# Antibody Fv variants against a bacterial carbonic anhydrase

Target, a bacterial carbonic anhydrase: MRFCTVINCMDGRVQLPVIQYLQNRFNCEYVDVISEPGPNRILAEQTDSTLIASILSRLTISVDKHQSRQIAVVGHHDCAGNPVSKETQLEHLHKAVQFIARRYPEHTVIGLWVDENWRVEEVC

Starting Fv: VH: QVQLQQSGPRLVRPSQTLSLTCAISGDSVSADDADWSWIRQSPSRGLEWLGRTTLFPELKNDYAVSVKSRITVNPDTSRNQFTLQLNSVTPEDTALYYCAREPWKTDDFDIWGQGTLVTVSS VL: QSALTQPASVSGSPGQSITISCTGTSSDSLPFYFVSWYQQHPDKAPKVLLYEDSKRASGVSSRFSGSKSGNTASLTISGLQAEDQADYHCSSYITGLGDVFGGGTKLTVL

The two are predicted to dock like this:
Amino acid sequence: MRFCTVINCMDGRVQLPVIQYLQNRFNCEYVDVISEPGPNRILAEQTDSTLIASILSRLTISVDKHQSRQIAVVGHHDCAGNPVSKETQLEHLHKAVQFIARRYPEHTVIGLWVDENWRVEEVC
Amino acid sequence: QVQLQQSGPRLVRPSQTLSLTCAISGDSVSADDADWSWIRQSPSRGLEWLGRTTLFPELKNDYAVSVKSRITVNPDTSRNQFTLQLNSVTPEDTALYYCAREPWKTDDFDIWGQGTLVTVSS
Amino acid sequence: QSALTQPASVSGSPGQSITISCTGTSSDSLPFYFVSWYQQHPDKAPKVLLYEDSKRASGVSSRFSGSKSGNTASLTISGLQAEDQADYHCSSYITGLGDVFGGGTKLTVL
């Protein structure tokens, strides 16, 4: 069985679109979900070290116990946890992806944008 | 103010292990917002990142492919320092070695040690 | 043979502006990776000038600015001064390679 991992927003509108995109993109059967309100902002701004540690600990479980080698980070339209322009959300997303990639150098790390029609685009 | 002070031998014979220490003041090697790296500089290769150590939330090391088989970076929380060990050195490892801090927020090398010129020769 | 290419040298006169380029190879696309810039005076450690393509590090003069277009990042120094004479390095984290530095550019102020 093949697992991948997503650090996704808790917003219910993006759950199925993101899971379905990743199952196809990574040819994985299961997607481990790490959920936060606005995770791209959280990982980019680095203002809550306890929350960062929790995200990384759950990511480490997915990588070590499920042998996940493919990781996604998500930003999306109308995000309550990151209520800023798309341009700013994408800046947060790129920074979040770089942060994760530096700490998991042997893994594939991508950034996803979910638009106003709830369609998923790989943007980094 | 954060400062990085390097120490270690300046002459190493071929096939031996190069060992350097970077002592940290004004910050912690176990900080929850930074990683710690070794970088070297030579006329032929310029600046070359060698590896990093991250203690938070758990110990993780990452090494450049070119040296991955020979390098170890070890943090030491009791002495607030981190070390470089590079095994089986050759004259190609002659370089000016730096330690550096990598803040998570900026993903750059914002504080550097003073540099240690290490010569590998018999 | 770095994945980031810089010109070996550039020169300018006091008061002028100069630009130093940093170009990724076709296999390493800079549009997806942040670029940092470092200044290095002789016998000194590098000092970060810019991060995230264009953001100035603390205490860095607004004479230093950065941009990125396509696969090329640029450092621009305006109002060139004698003390700007130094080596300049770009860097980026690149998936599969780790942290990569350009070959460096020697700036001469004439």

The site was largely helical and rich in positive charge. In the starting complex, target K95, R102 and R103 formed salt bridges with acidic antibody residues, while target A53 and L56 offered a nonpolar surface to CDR-H2.

All structures were modeled, and every statement about binding is a prediction from a computed interface score, not a measurement. Antibody residues carry VH or VL and are numbered sequentially along each chain; residues without a prefix belong to the target. Each design was built on, and compared with, the best one so far, called the incumbent.

## 1. VH E102->L

VH E102, in CDR-H3, formed a salt bridge with target R102. With leucine in its place, the design ranked higher and became the incumbent. The leucine lay against R102, suggesting that nonpolar contact with the arginine was worth more here than another charge pair. Nearby, VH D107 exchanged its backbone hydrogen bond to R102 for a hydrogen bond to Q98.

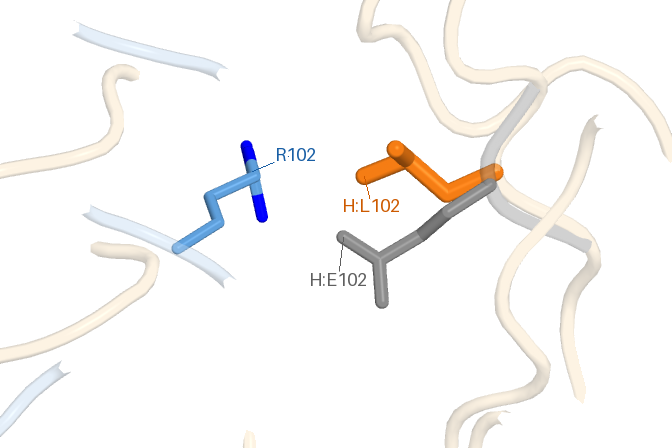
VH E102->L beside target R102, with the old side chain gray, the new one orange and the target blue. The close-ups each come from a single predicted structure, whose polar contacts are dashed; the text follows the consensus of the predictions, so the two can differ.

## 2. VH D107->R

Arginine replaced the CDR-H3 aspartate that hydrogen-bonded to Q98 and paired with R102. Predicted binding was greatly reduced. The arginine kept neither interaction and only rested against K95. A positive charge was probably ill suited to the space between two basic target residues.

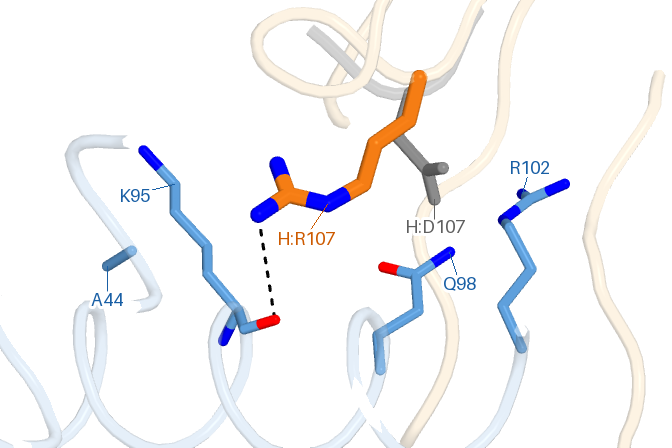
VH D107->R with target A44, K95, Q98 and R102.

## 3. VH P57->I

VH P57 of CDR-H2 sat against A53 and L56. Changing it to isoleucine left the ranking about the same, and the incumbent was retained. The isoleucine touched L56 and S57, and VH W104 reached I52 and L56, but VH D32 and VH F56 lost contact with S49. These gains and losses may have canceled.

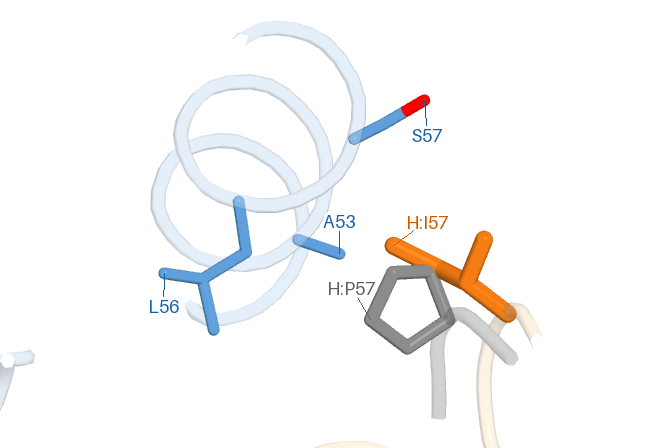
VH P57->I with target A53, L56 and S57, the old binder superimposed on the new pose.

## 4. VH D107->E

This substitution lengthened the acidic side chain that engaged Q98 and R102. Predicted binding was essentially unchanged, so the aspartate stayed. Glutamate preserved the hydrogen bond and salt bridge, touched F99 and also paired with R103, while the S49 contacts were again lost. The extra charge pair brought no evident net benefit.

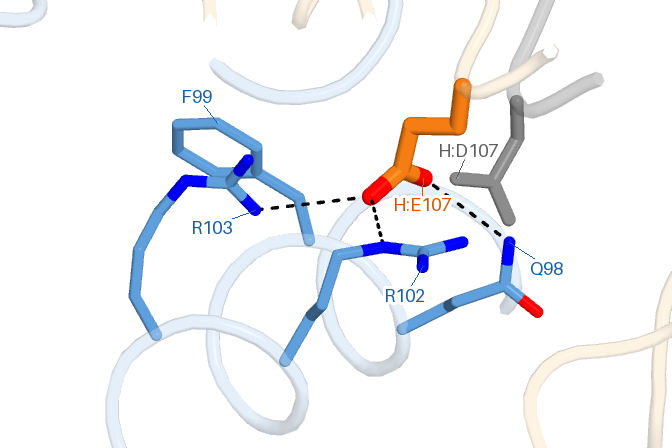
VH D107->E with target Q98, F99, R102 and R103.

## 5. VH D107->G

Glycine removed the same side chain from its place against Q98 and R102. The design was superior by the score and took over as incumbent. VH G107 made a backbone hydrogen bond to R102, and VH K105 gained contact with Q46. The acid was thus dispensable, although a positive charge had been harmful. Glycine may have let the loop settle against the target without the cost of partly burying a charge.

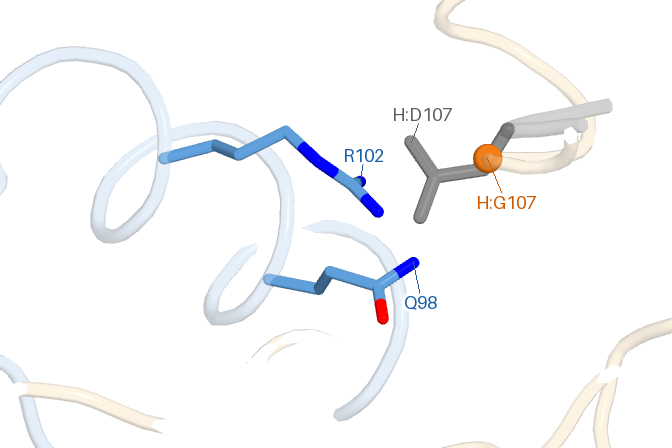
VH D107->G with target Q98 and R102.

## 6. VH F56->L

In CDR-H2, VH F56 covered S49 and A53 and shared a backbone hydrogen bond with R103. The leucine variant ranked far lower. Leucine merely grazed R103, and CDR-H3 lost both the VH W104 contact with Q46 and the VH G107 bond to R102. Hydrophobicity alone seemed insufficient without the reach and flat face of the ring.

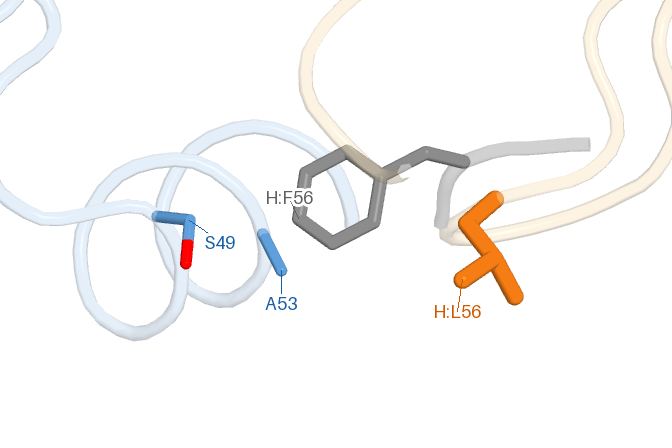
VH F56->L with target S49 and A53.

## 7. VH E58->R

The charge was reversed at VH E58, a CDR-H2 residue in marginal contact with T60 and R103. This substitution was expected to hurt binding. The arginine nevertheless lay against T60 and formed a salt bridge with D64. The S49 contacts disappeared, but designs 3 and 4 had lost them without net penalty, so the contacts did not clearly explain the result.

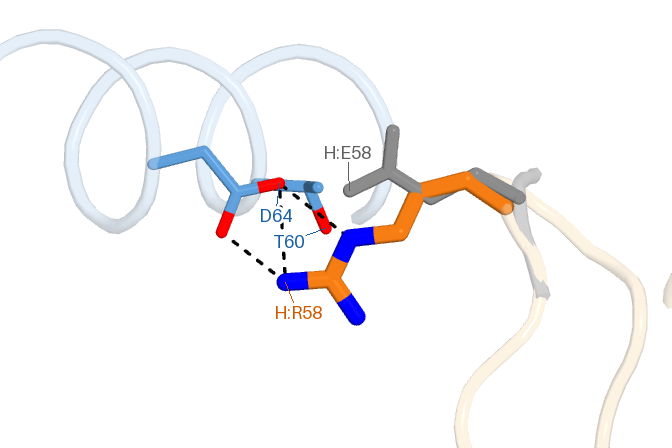
VH E58->R with target T60 and D64, the old binder superimposed on the new pose.

## 8. VL Y33->V + VL E52->D

VL Y33 in CDR-L1 only brushed H94, whereas VL E52 in CDR-L2 lay against K95 and formed a salt bridge with it. With valine and aspartate at these positions, the design ranked about level with the incumbent and was not adopted. Valine contacted H94, and aspartate kept the K95 pairing but sat near the acidic E91. Better packing might have offset some repulsion, though neither substitution was tested alone.

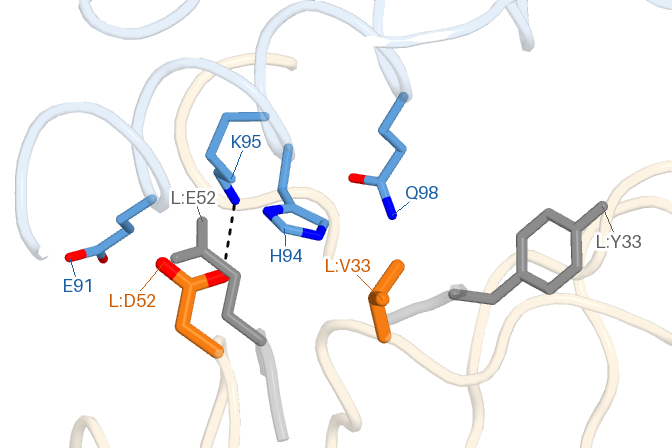
VL Y33->V + VL E52->D with target E91, H94, K95 and Q98.

## 9. VH L102->I

The CDR-H3 leucine resting on target R102 was exchanged for its isomer. The result was markedly inferior by the score. Isoleucine hardly reached R102, and VH K105 lost its backbone hydrogen bond to K95; a new salt bridge between VH D35 and R103 did not compensate. Branching next to the backbone probably prevented the fit that leucine achieved.

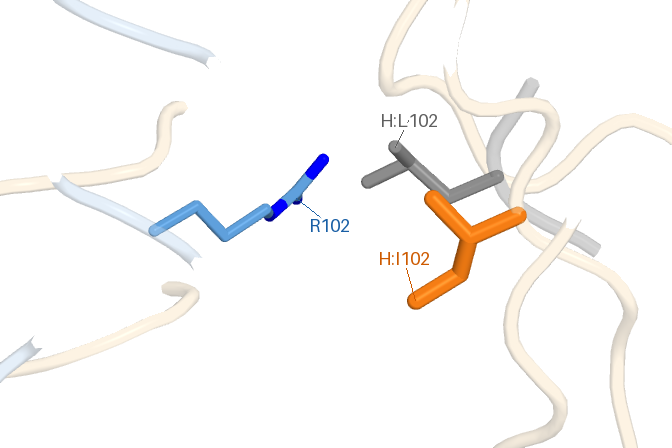
VH L102->I with target R102.

## 10. VL D99->Y

Tyrosine replaced the CDR-L3 aspartate that formed a salt bridge with R102. Predicted binding was sharply reduced. The ring lay against R102, while the salt bridge and the VH L102 contact both vanished. With the acids at VH 102 and VH 107 already gone, this aspartate was probably important as the arginine's remaining countercharge.

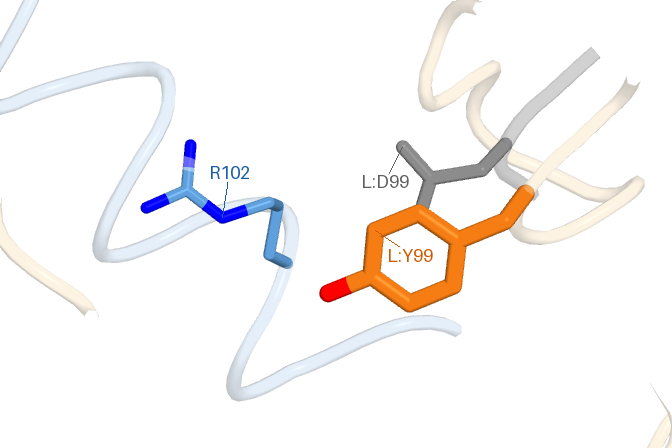
VL D99->Y with target R102.

## 11. VH F56->E

The CDR-H2 ring over S49 and A53 was changed to glutamate. This design ranked far below the incumbent. The backbone hydrogen bond to R103 survived, but the packing against S49 and A53 did not. Together with design 6, this pointed to the aromatic side chain as the main contribution of the position.

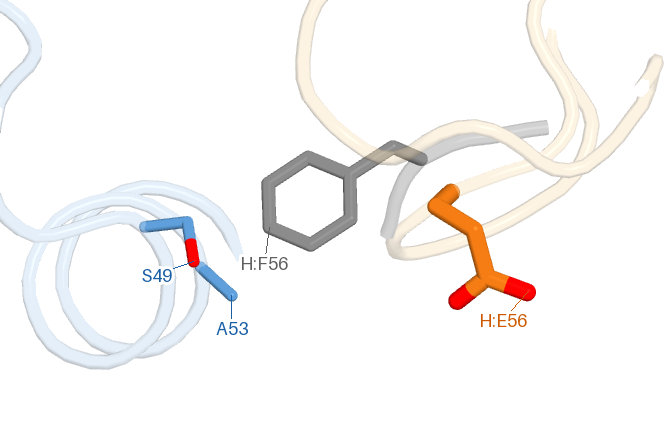
VH F56->E with target S49 and A53.

## 12. VH D32->S + VH K105->I

VH D32 in CDR-H1 hydrogen-bonded to S49, and VH K105 in CDR-H3 touched Q46 and made a backbone hydrogen bond to K95. Replacing them with serine and isoleucine reduced predicted binding. Serine kept only a faint contact with S49, and isoleucine met E45 instead of Q46 and K95. The lost hydrogen bonds were a plausible cause, but the cost could not be assigned to either substitution.

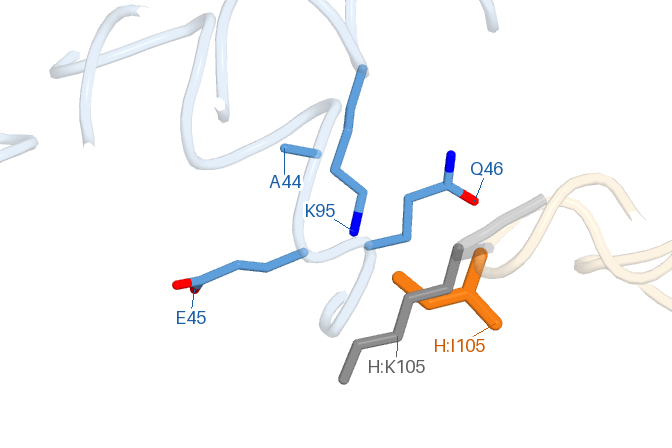
VH K105->I with target A44, E45, Q46 and K95.

## 13. VL Y33->R + VL E52->D

Arginine replaced the tyrosine at the edge of H94, and the glutamate paired with K95 was again shortened. The score was about the same, and the incumbent stood. Arginine leaned on H94, and aspartate maintained the salt bridge. As in design 8, VL 33 appeared permissive, and either acid seemed adequate opposite K95.

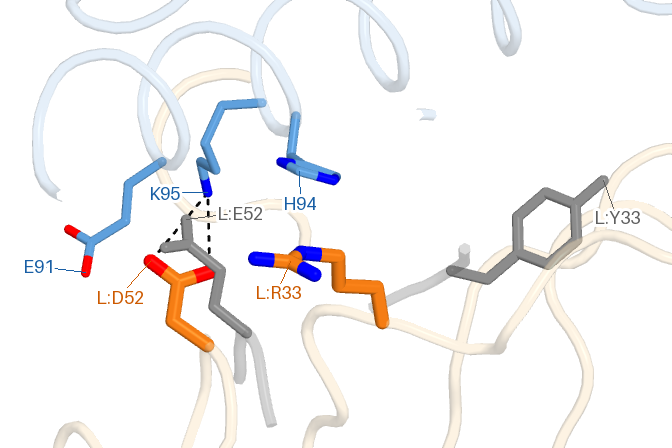
VL Y33->R + VL E52->D with target E91, H94 and K95.

## 14. VL F34->G

VL F34 of CDR-L1 rested against H94 and K95. Removing its side chain left predicted binding roughly unchanged, and the substitution was not kept. Glycine made only slight contact with Q98, but the neighboring VL Y33 now lay against that residue, which may have made up for the missing ring.

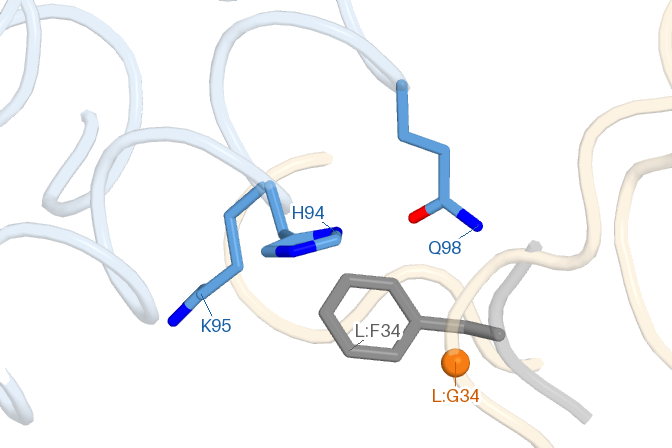
VL F34->G with target H94, K95 and Q98.

## 15. VH R52->W

In CDR-H2, VH R52 held a positive charge close to target R102. Tryptophan there was expected neither to help nor to hurt, so the arginine remained. The indole scarcely touched R102 and R103, and the VH G107 backbone bond to R102 was lost. Any relief from charge repulsion may have been offset by that loss.

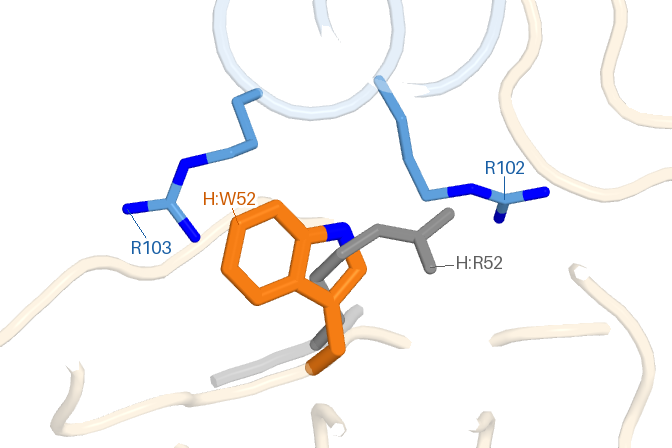
VH R52->W with target R102 and R103.

## 16. VH D32->P + VH L102->G

Proline replaced the CDR-H1 aspartate bonded to S49, and glycine replaced the CDR-H3 leucine on target R102. The pair ranked much lower. Proline still touched S49 but made no hydrogen bond, and glycine had no consistent target contact. Design 9 made the missing leucine the likelier cause, although a cost from the proline could not be excluded.

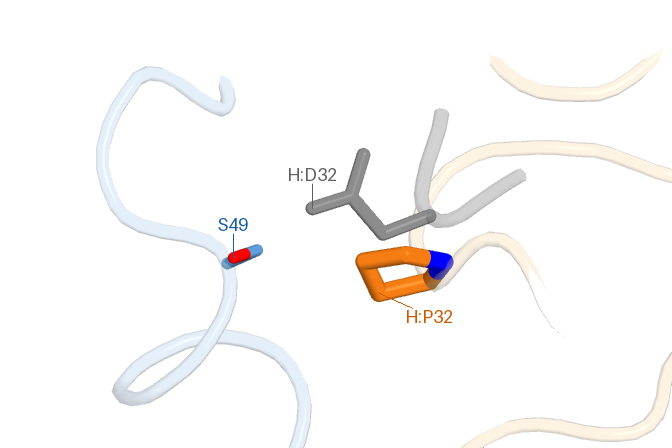
VH D32->P with target S49.

## 17. VL F32->R + VL A57->P

VL F32 in CDR-L1 touched C124 and made a backbone hydrogen bond to H94, while VL A57 in CDR-L2 had no lasting contact with the target. With arginine and proline in their places, predicted binding was improved, and both were carried forward. The arginine gave up the old contacts and hydrogen-bonded to the backbone of V109; the proline stayed out of contact. In addition, VL Y33 settled against Q98 and A101, and VL F34 gained a backbone hydrogen bond to Q98. A better seating of CDR-L1 was a plausible reason, but the two substitutions were not separated.

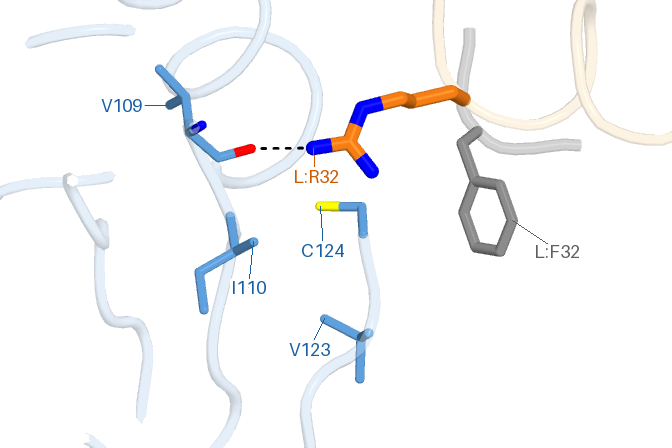
VL F32->R with target V109, I110, V123 and C124.

## Final design and preferences of the site

Design 17 was the best overall. It carried VH E102->L + VH D107->G + VL F32->R + VL A57->P, ranked far higher than the starting Fv, and had an interface that was predicted with confidence.

Final Fv: VH: QVQLQQSGPRLVRPSQTLSLTCAISGDSVSADDADWSWIRQSPSRGLEWLGRTTLFPELKNDYAVSVKSRITVNPDTSRNQFTLQLNSVTPEDTALYYCARLPWKTGDFDIWGQGTLVTVSS VL: QSALTQPASVSGSPGQSITISCTGTSSDSLPRYFVSWYQQHPDKAPKVLLYEDSKRPSGVSSRFSGSKSGNTASLTISGLQAEDQADYHCSSYITGLGDVFGGGTKLTVL

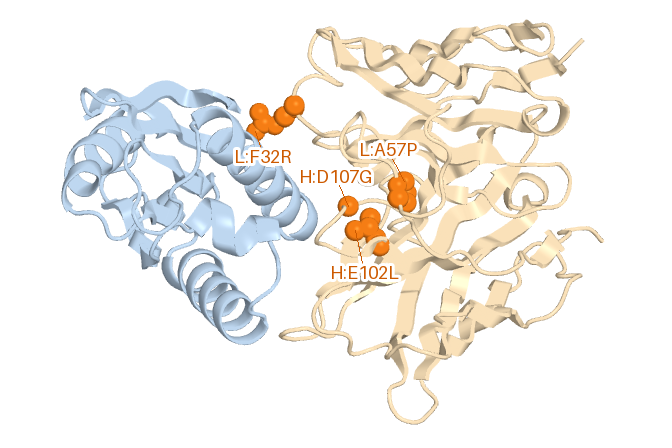
The whole final complex, with the target pale blue, the binder pale orange and the side chains that differ from the start as orange spheres.

The predictions favored a binder organized around target R102, with each neighbor serving a different role. VL D99 supplied the countercharge, VH L102 a closely fitting nonpolar surface, and VH G107 a backbone hydrogen bond. VL Y93, which was never varied, lay against A101 and R102. Surrounding the arginine with further acids was less favorable than this mixture. The other main anchor was VH F56, whose aromatic ring over S49 and A53 was strongly preferred to leucine or glutamate.

On the light chain, the predictions accepted either acid at VL 52 opposite K95 and favored arginine at VL 32 together with proline at VL 57. They also favored keeping VH D32 and VH K105 over the pair of replacements tried. VH 52, VH 57, VL 33 and VL 34 tolerated the substitutions made there.

The changes to avoid, by these predictions, were arginine at VH 107 or VH 58, loss of the ring at VH 56, tyrosine in place of the acid at VL 99, and isoleucine or probably glycine at VH 102. An added salt bridge was not in itself a sign of better predicted binding, even on this positively charged surface.